The target is IscR, an HTH-type transcriptional regulator from Planctomycetia: MFSQTAEYAVRAVVWLAQHKEGGPVGNQTIAEGTQVSVSYLAKILQALAKAELLSSRRGAGGGFELISDIGQLTVLDVVNAVDPIQKFEACPLKLMTHKRKRCPMHASLNEAAEKVEQVLSGYTIADLLKDKSRPTPMADTTRDSSRYRSSI

The starting design is a 67-residue minibinder: GIRDIMRELLRQLVRDAKNADNPDSDEIVREWKQILEAALEPDNEDEIFVFLQVWRRIQEIWRRYFS

Modelled complex:
Amino acid sequence: MFSQTAEYAVRAVVWLAQHKEGGPVGNQTIAEGTQVSVSYLAKILQALAKAELLSSRRGAGGGFELISDIGQLTVLDVVNAVDPIQKFEACPLKLMTHKRKRCPMHASLNEAAEKVEQVLSGYTIADLLKDKSRPTPMADTTRDSSRYRSSI
Amino acid sequence: GIRDIMRELLRQLVRDAKNADNPDSDEIVREWKQILEAALEPDNEDEIFVFLQVWRRIQEIWRRYFS
Repeated sequence: MFSQTAEYAVRAVVWLAQHKEGGPVGNQTIAEGTQVSVSYLAKILQALAKAELLSSRRGAGGGFELISDIGQLTVLDVVNAVDPIQKFEACPLKLMTHKRKRCPMHASLNEAAEKVEQVLSGYTIADLLKDKSRPTPMADTTRDSSRYRSSI
Repeated sequence: GIRDIMRELLRQLVRDAKNADNPDSDEIVREWKQILEAALEPDNEDEIFVFLQVWRRIQEIWRRYFS
């Protein structure tokens, strides 16, 4: 069962980018800011630090700090650090010992995974911050949730 | 838009699942179609997070039937 780890990792990185000038930030503060449980977030932050996207320091005044350039750090980089997008290479070897054709759905899912990677690599953390900081137009009541099939 | 990309990706997965001639395909197609309808909903969240959530749901459904 796939987890929410990728989503939470991106939230944590965006939050740290927004609070970078304060120096290292402890797990509890990040957990409160991202609304992720402290224990789950701790695992995510350790994975991000192991991937060298964050630095970690122990002791008073310690915590985590984003060390990557947010203008170049992509959403895909963050996802790969904690929950790499899985590819379905083949059916288990005991079923495919003769290198037979894979199930068509494995090929379809691998093509989808490649497209997902392409999309995620097109967005930097800086891009996400610009979108969040932009004022919305005064016409924020234009949404119509009843019209799902009417438009692109 | 990123939502259009997800919509097209999911439509292709649904088509491929229908063509796979697998007993579990009908349930997968049904569940993936529900995601497709929800992914068309206007929202107030950043589209990249919706994209990640939808991709996770697609894989969760697949894993339930083919893991």

The site is a largely hydrophobic surface on the target's helices, running from M105 and L109 past A112 and V116 to V119 and L120. Nearby lie the target's loop residues F2 and F88 and its charged E7 and R11. The binder covers this surface mainly with helices 1 and 3. All structures and binding outcomes here come from computation, and none from experiment. Each design is made from, and compared with, the best one so far, called the parent.

The first design carries L52->V in helix 3, where the leucine rests against the target's L120. Computed binding goes down. The valine touches the target's F2 instead, and the binder's I48, Q53 and R56 each lose a contact. A shorter, beta-branched side chain probably cannot fill the same space.

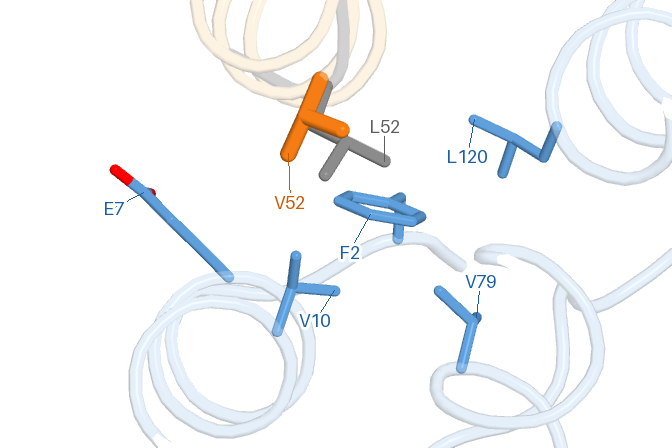
L52->V with target residues F2, E7, V10, V79 and L120; in close-ups the old side chain is gray, the new one orange and the target blue. The close-ups each come from a single predicted structure, whose polar contacts are dashed; some don't hold up in repeat predictions, and the text doesn't count them.

Next is F49->H, also in helix 3, replacing a ring that lies on the target's V10 and R11. Predicted affinity decreases sharply, and the complex can no longer be modelled with confidence. Histidine is smaller and more polar, so it may be a poor cover for the valine and the hydrocarbon stem of the arginine.

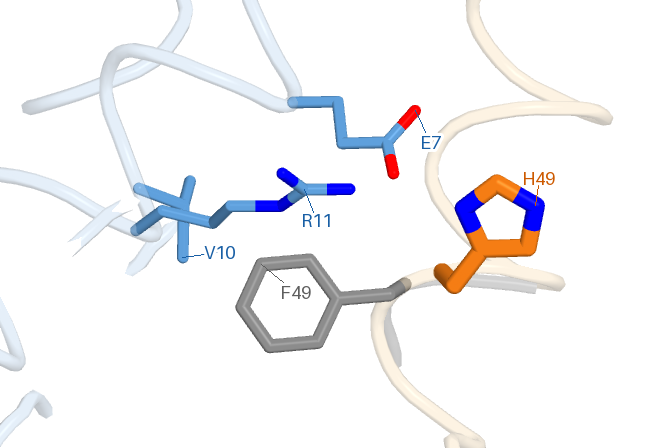
F49->H with target residues E7, V10 and R11.

The mutation E60->D shortens a helix 3 side chain that leans on the target's F2. Computed binding is essentially unchanged. The aspartate only grazes the target's S3, which suggests that the contact with F2 contributes little.

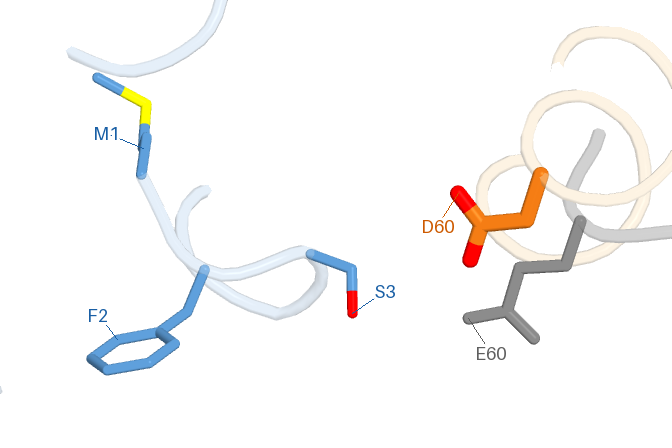
E60->D with target residues M1, F2 and S3.

The following design pairs I48->A with E60->K. I48, early in helix 3, nestles among the target's V75, L120, Y123 and L128, while E60 touches F2. Computed binding goes down steeply, leaving no reliable pose. Removing most of a side chain from a hydrophobic cluster is a plausible cause, but the charge reversal at position 60 could also be responsible.

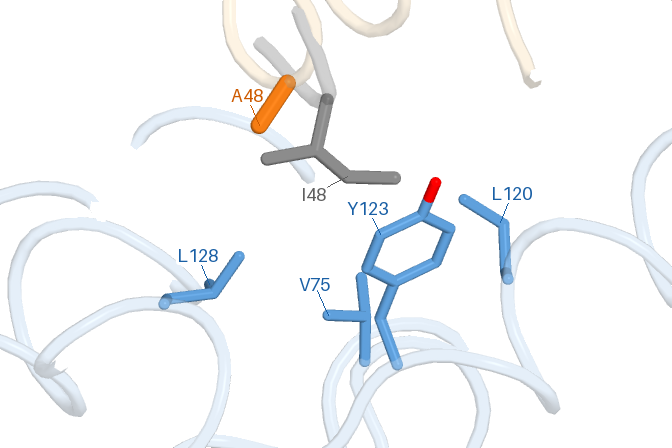
I48->A, laid onto the parent's pose, with target residues V75, L120, Y123 and L128.

In helix 1, R7->K exchanges a binder residue that has no lasting contact with the target. Predicted affinity holds steady. The lysine makes no lasting contact either, and it preserves the positive charge, so the interface has little reason to respond.

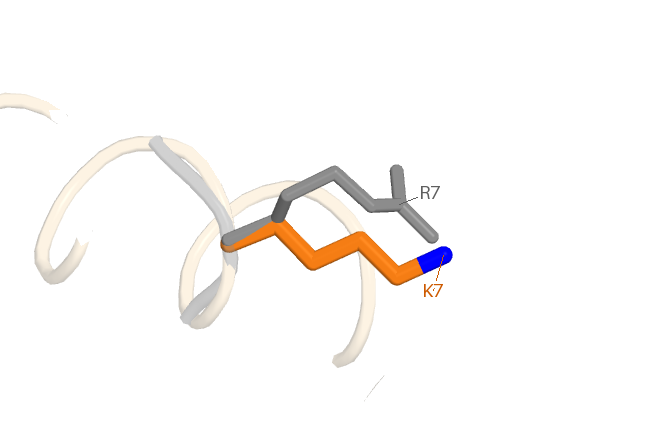
R7->K, with the parent laid onto the new pose and no target residue near enough to draw.

Two aromatic residues of helix 3 now change together, F49->Y and W62->F. F49 lies on the target's V10 and R11, and W62 on F88, M105 and L109. Predicted affinity increases, and this design becomes the parent. Y49 keeps both partners and adds the target's E7, while F62 keeps all three. Elsewhere, the binder's A20 reaches M105, I48 loses L120, and E45 forms a salt bridge with the target's R11, though it also nears the like-charged E7. Tyrosine may suit a charged rim, and the smaller ring at 62 may fit more easily, but the two effects cannot be separated.

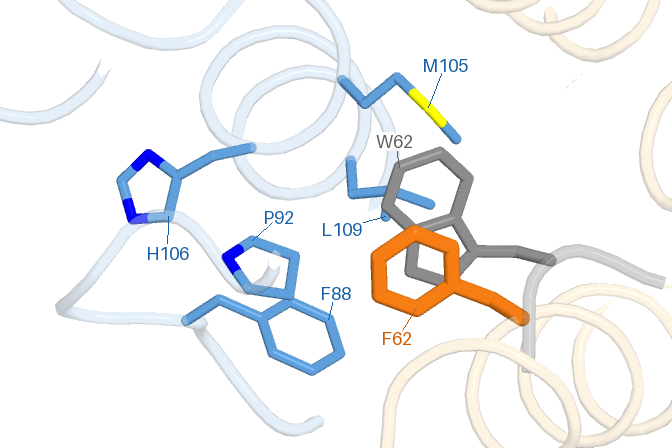
W62->F with target residues F88, P92, M105, H106 and L109.

On this parent comes R56->Y, midway along helix 3. The arginine touches the target's S3, hydrogen bonds to its backbone and forms a salt bridge with D83. Computed binding goes up, so the mutation is carried forward in a new parent. Y56 lies against the target's A6, D83 and I85 and hydrogen bonds to the backbone of D83. The binder's Q59 also gains a backbone hydrogen bond to Q86, and R57 and E60 settle against F2. A rigid ring that buries nonpolar surface while keeping a hydrogen bond is apparently worth more here than the salt bridge.

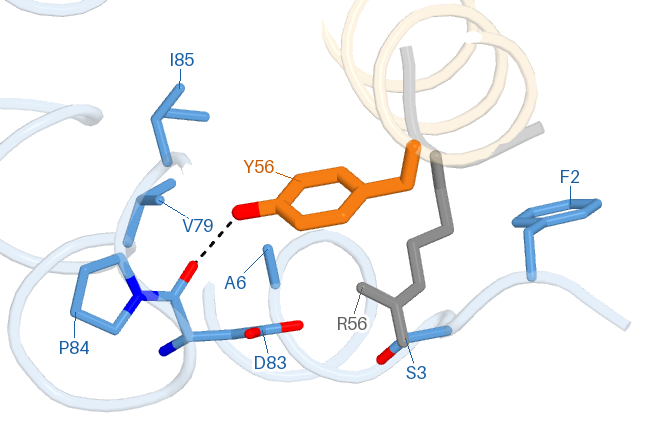
R56->Y with target residues F2, S3, A6, D83 and I85.

Y49->L and Q53->R are then tried together. Y49 covers the target's E7, V10 and R11, and Q53, a helical turn away, touches F2 and E7 and hydrogen bonds to the latter. Predicted affinity decreases. L49 retains E7 and V10 but not R11, and R53 forms a salt bridge with E7 while leaving F2. The new ion pair may not make up for the missing ring, though this design alone cannot apportion the loss.

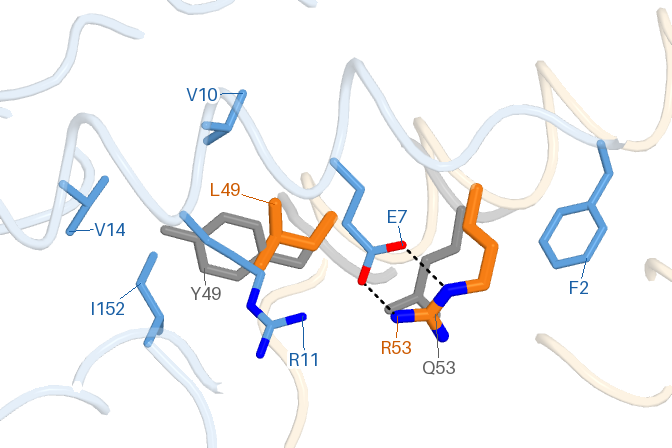
Y49->L and Q53->R with target residues F2, E7, V10 and R11.

Another design combines E60->D with F66->L. E60 rests on the target's F2, and F66, at the end of helix 3, on M105 and H106. Computed binding stays about level, and the parent is kept. D60 still touches F2 and hydrogen bonds to the backbone of M1, while L66 has no consistent partner and Y56 slips off I85. Either both positions are tolerant, or a small gain cancels a small loss.

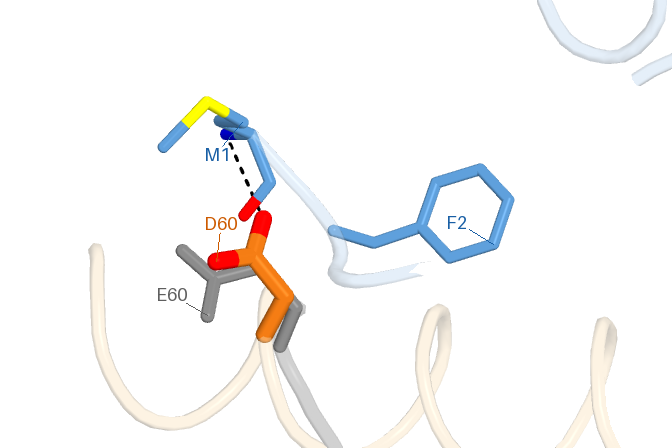
E60->D with target residues M1 and F2.

The next pair is I5->L and Q53->D. I5, in helix 1, sits on the target's K115 and V119, and Q53 touches F2 and hydrogen bonds to E7. There is a large decrease in predicted affinity. L5 only brushes V119, and D53 puts a negative charge beside the target's E7. The binder's I2, L52 and Y56 also lose hydrophobic contacts. Trading a hydrogen bond for repulsion is likely costly, but looser packing of helix 1 may share the blame.

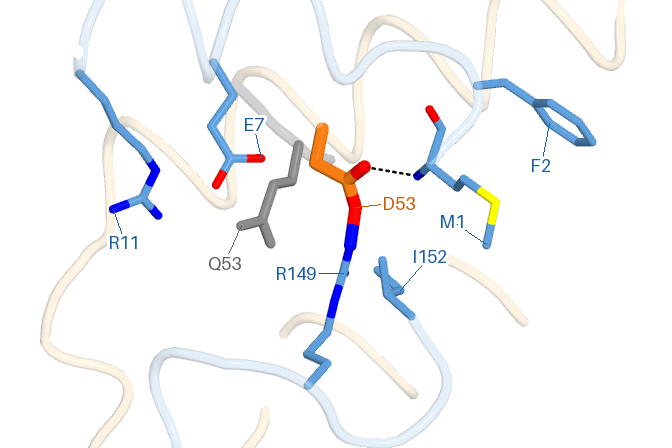
Q53->D with target residues M1, F2, E7 and R11.

A17->K and D46->I arrive together. A17, in helix 1, touches the target's M105, whereas D46, in the loop before helix 3, has no persistent contact in this parent. Computed binding goes down. Neither new side chain engages the target. The binder's D16 loses its hydrogen bond to S108 and L9 leaves K115, while N19 picks up S108 and M105 and E8 reaches K115. This looks like a shift of helix 1, perhaps to accommodate the long lysine, although a cost from the loop mutation cannot be excluded.

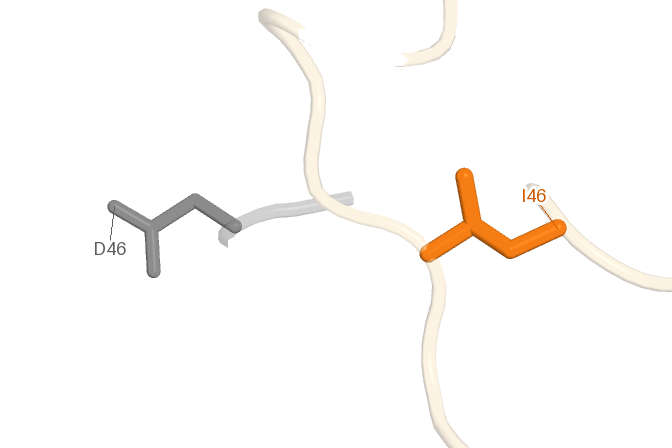
D46->I, with the parent laid onto the new pose and no target residue near enough to draw.

Helix 1 then receives both L9->Y and A20->K. L9 lies against the target's A112 and K115, and A20 against M105. Predicted affinity decreases greatly, and no trustworthy pose emerges. Tyrosine could be too bulky where the helices approach closely at A112, and lysine could be too polar beside M105. Both explanations remain guesses.

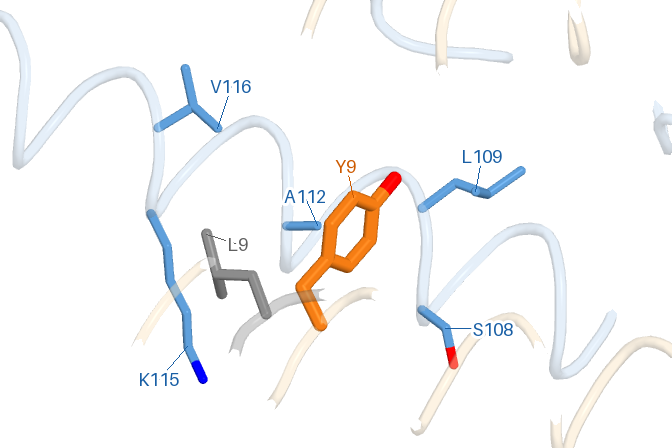
L9->Y with target residues S108, L109, A112, K115 and V116.

Y49->L now appears alone, removing the ring that spans the target's E7, V10 and R11. Computed binding goes down by a wide margin. The leucine still touches all three, and although L52 loses V10, I48 regains L120, so the contacts hardly explain the size of the drop. Taken with the histidine result, it suggests that position 49 needs a broad, mostly nonpolar aromatic face. The milder loss alongside Q53->R hints that the arginine offered some compensation.

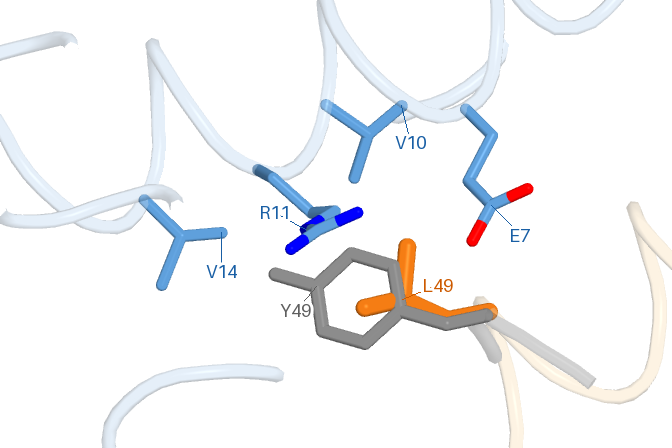
Y49->L with target residues E7, V10, R11 and V14.

F51->Y adds a hydroxyl to a helix 3 ring that sits on the target's V116, V119 and L120. The decrease in predicted affinity is large. Y51 keeps those neighbours, but the binder's Y49, L52 and W55 lose E7, V10 and I85 respectively, even as I48 gains L120. The hydroxyl probably finds no partner in this hydrophobic patch and nudges the helix out of place. Identical chemistry can fare very differently at the rim and in the middle of an interface.

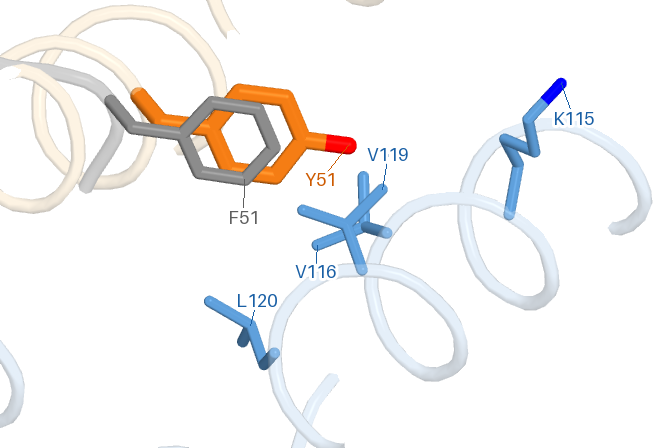
F51->Y with target residues K115, V116, V119 and L120.

Q53->R is next combined with Q59->Y. Q53 contacts the target's F2 and hydrogen bonds to E7, while Q59, further along helix 3, touches Q86 and hydrogen bonds to its backbone. Predicted affinity barely moves, so the parent stands. R53 forms a salt bridge with E7 but also approaches the target's positive R11. Y59 gives up the hydrogen bond and spreads over Q86, F88 and L109. Each mutation may gain roughly what it surrenders.

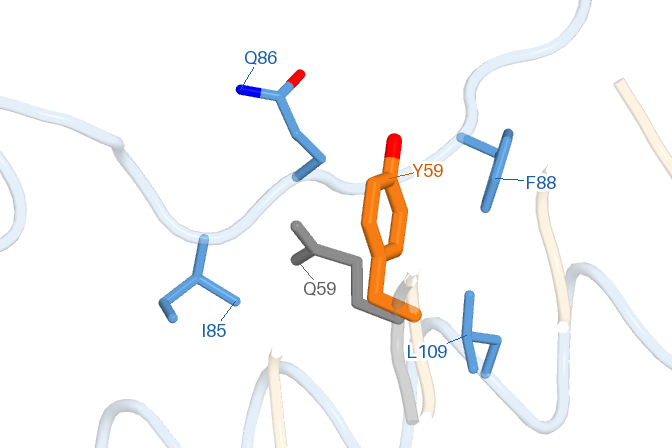
Q59->Y with target residues I85, Q86, F88 and L109.

With A20->F, a ring replaces the methyl group that meets the target's M105 at the end of helix 1. Computed binding is much the same, and the mutation is not kept. F20 reaches the target's C103, P104 and M105, and the binder's D16 also touches M105. There is evidently room here, but extra contact at an exposed edge seems to buy little.

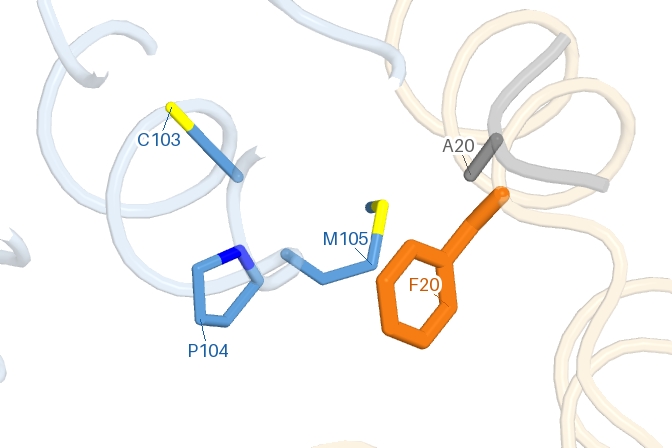
A20->F with target residues C103, P104 and M105.

F66->L by itself replaces the ring that rests on the target's M105 and H106. Predicted affinity shows no real change. The leucine touches the target's F88 instead. Together with the earlier double mutation, this suggests that the end of helix 3 does not depend on an aromatic residue.

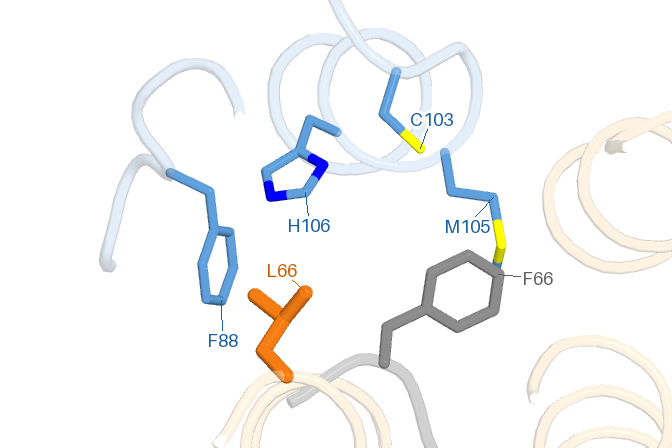
F66->L with target residues F88, C103, M105 and H106.

The best design overall carries F49->Y, R56->Y and W62->F. Its predicted affinity is far higher than that of the starting design, and its interface is modelled with confidence.

Its sequence is: GIRDIMRELLRQLVRDAKNADNPDSDEIVREWKQILEAALEPDNEDEIYVFLQVWYRIQEIFRRYFS

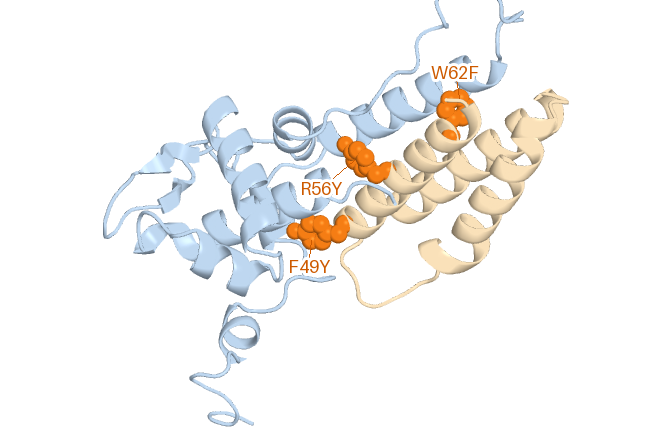
The final complex, with the target pale blue, the binder pale orange and the side chains that differ from the start as orange spheres.

For this target, the predictions favor a hydrophobic stripe along helix 3, with polar groups where they can find partners. Binder position 51 prefers phenylalanine over the target's V116, V119 and L120, and position 52 prefers leucine to valine. Position 49 wants tyrosine or phenylalanine across V10 and R11, and position 56 does better with tyrosine than arginine against A6, D83 and I85. Phenylalanine at 62 is compatible with the patch at F88, M105 and L109. W55, never varied, lies at the centre of the modelled interface.

On evidence from paired mutations only, the predictions also favor keeping I48, I5, L9 and a small residue at 17, and offering the target's E7 a hydrogen bond donor at 53. Binder positions 7, 20, 60 and 66 accept the single substitutions tried without a computed gain. The changes to avoid are a hydroxyl at 51, leucine or histidine at 49, a shorter side chain at 52 and, less certainly, a negative charge beside the target's E7 or bulky and charged residues where helix 1 lies close against the target.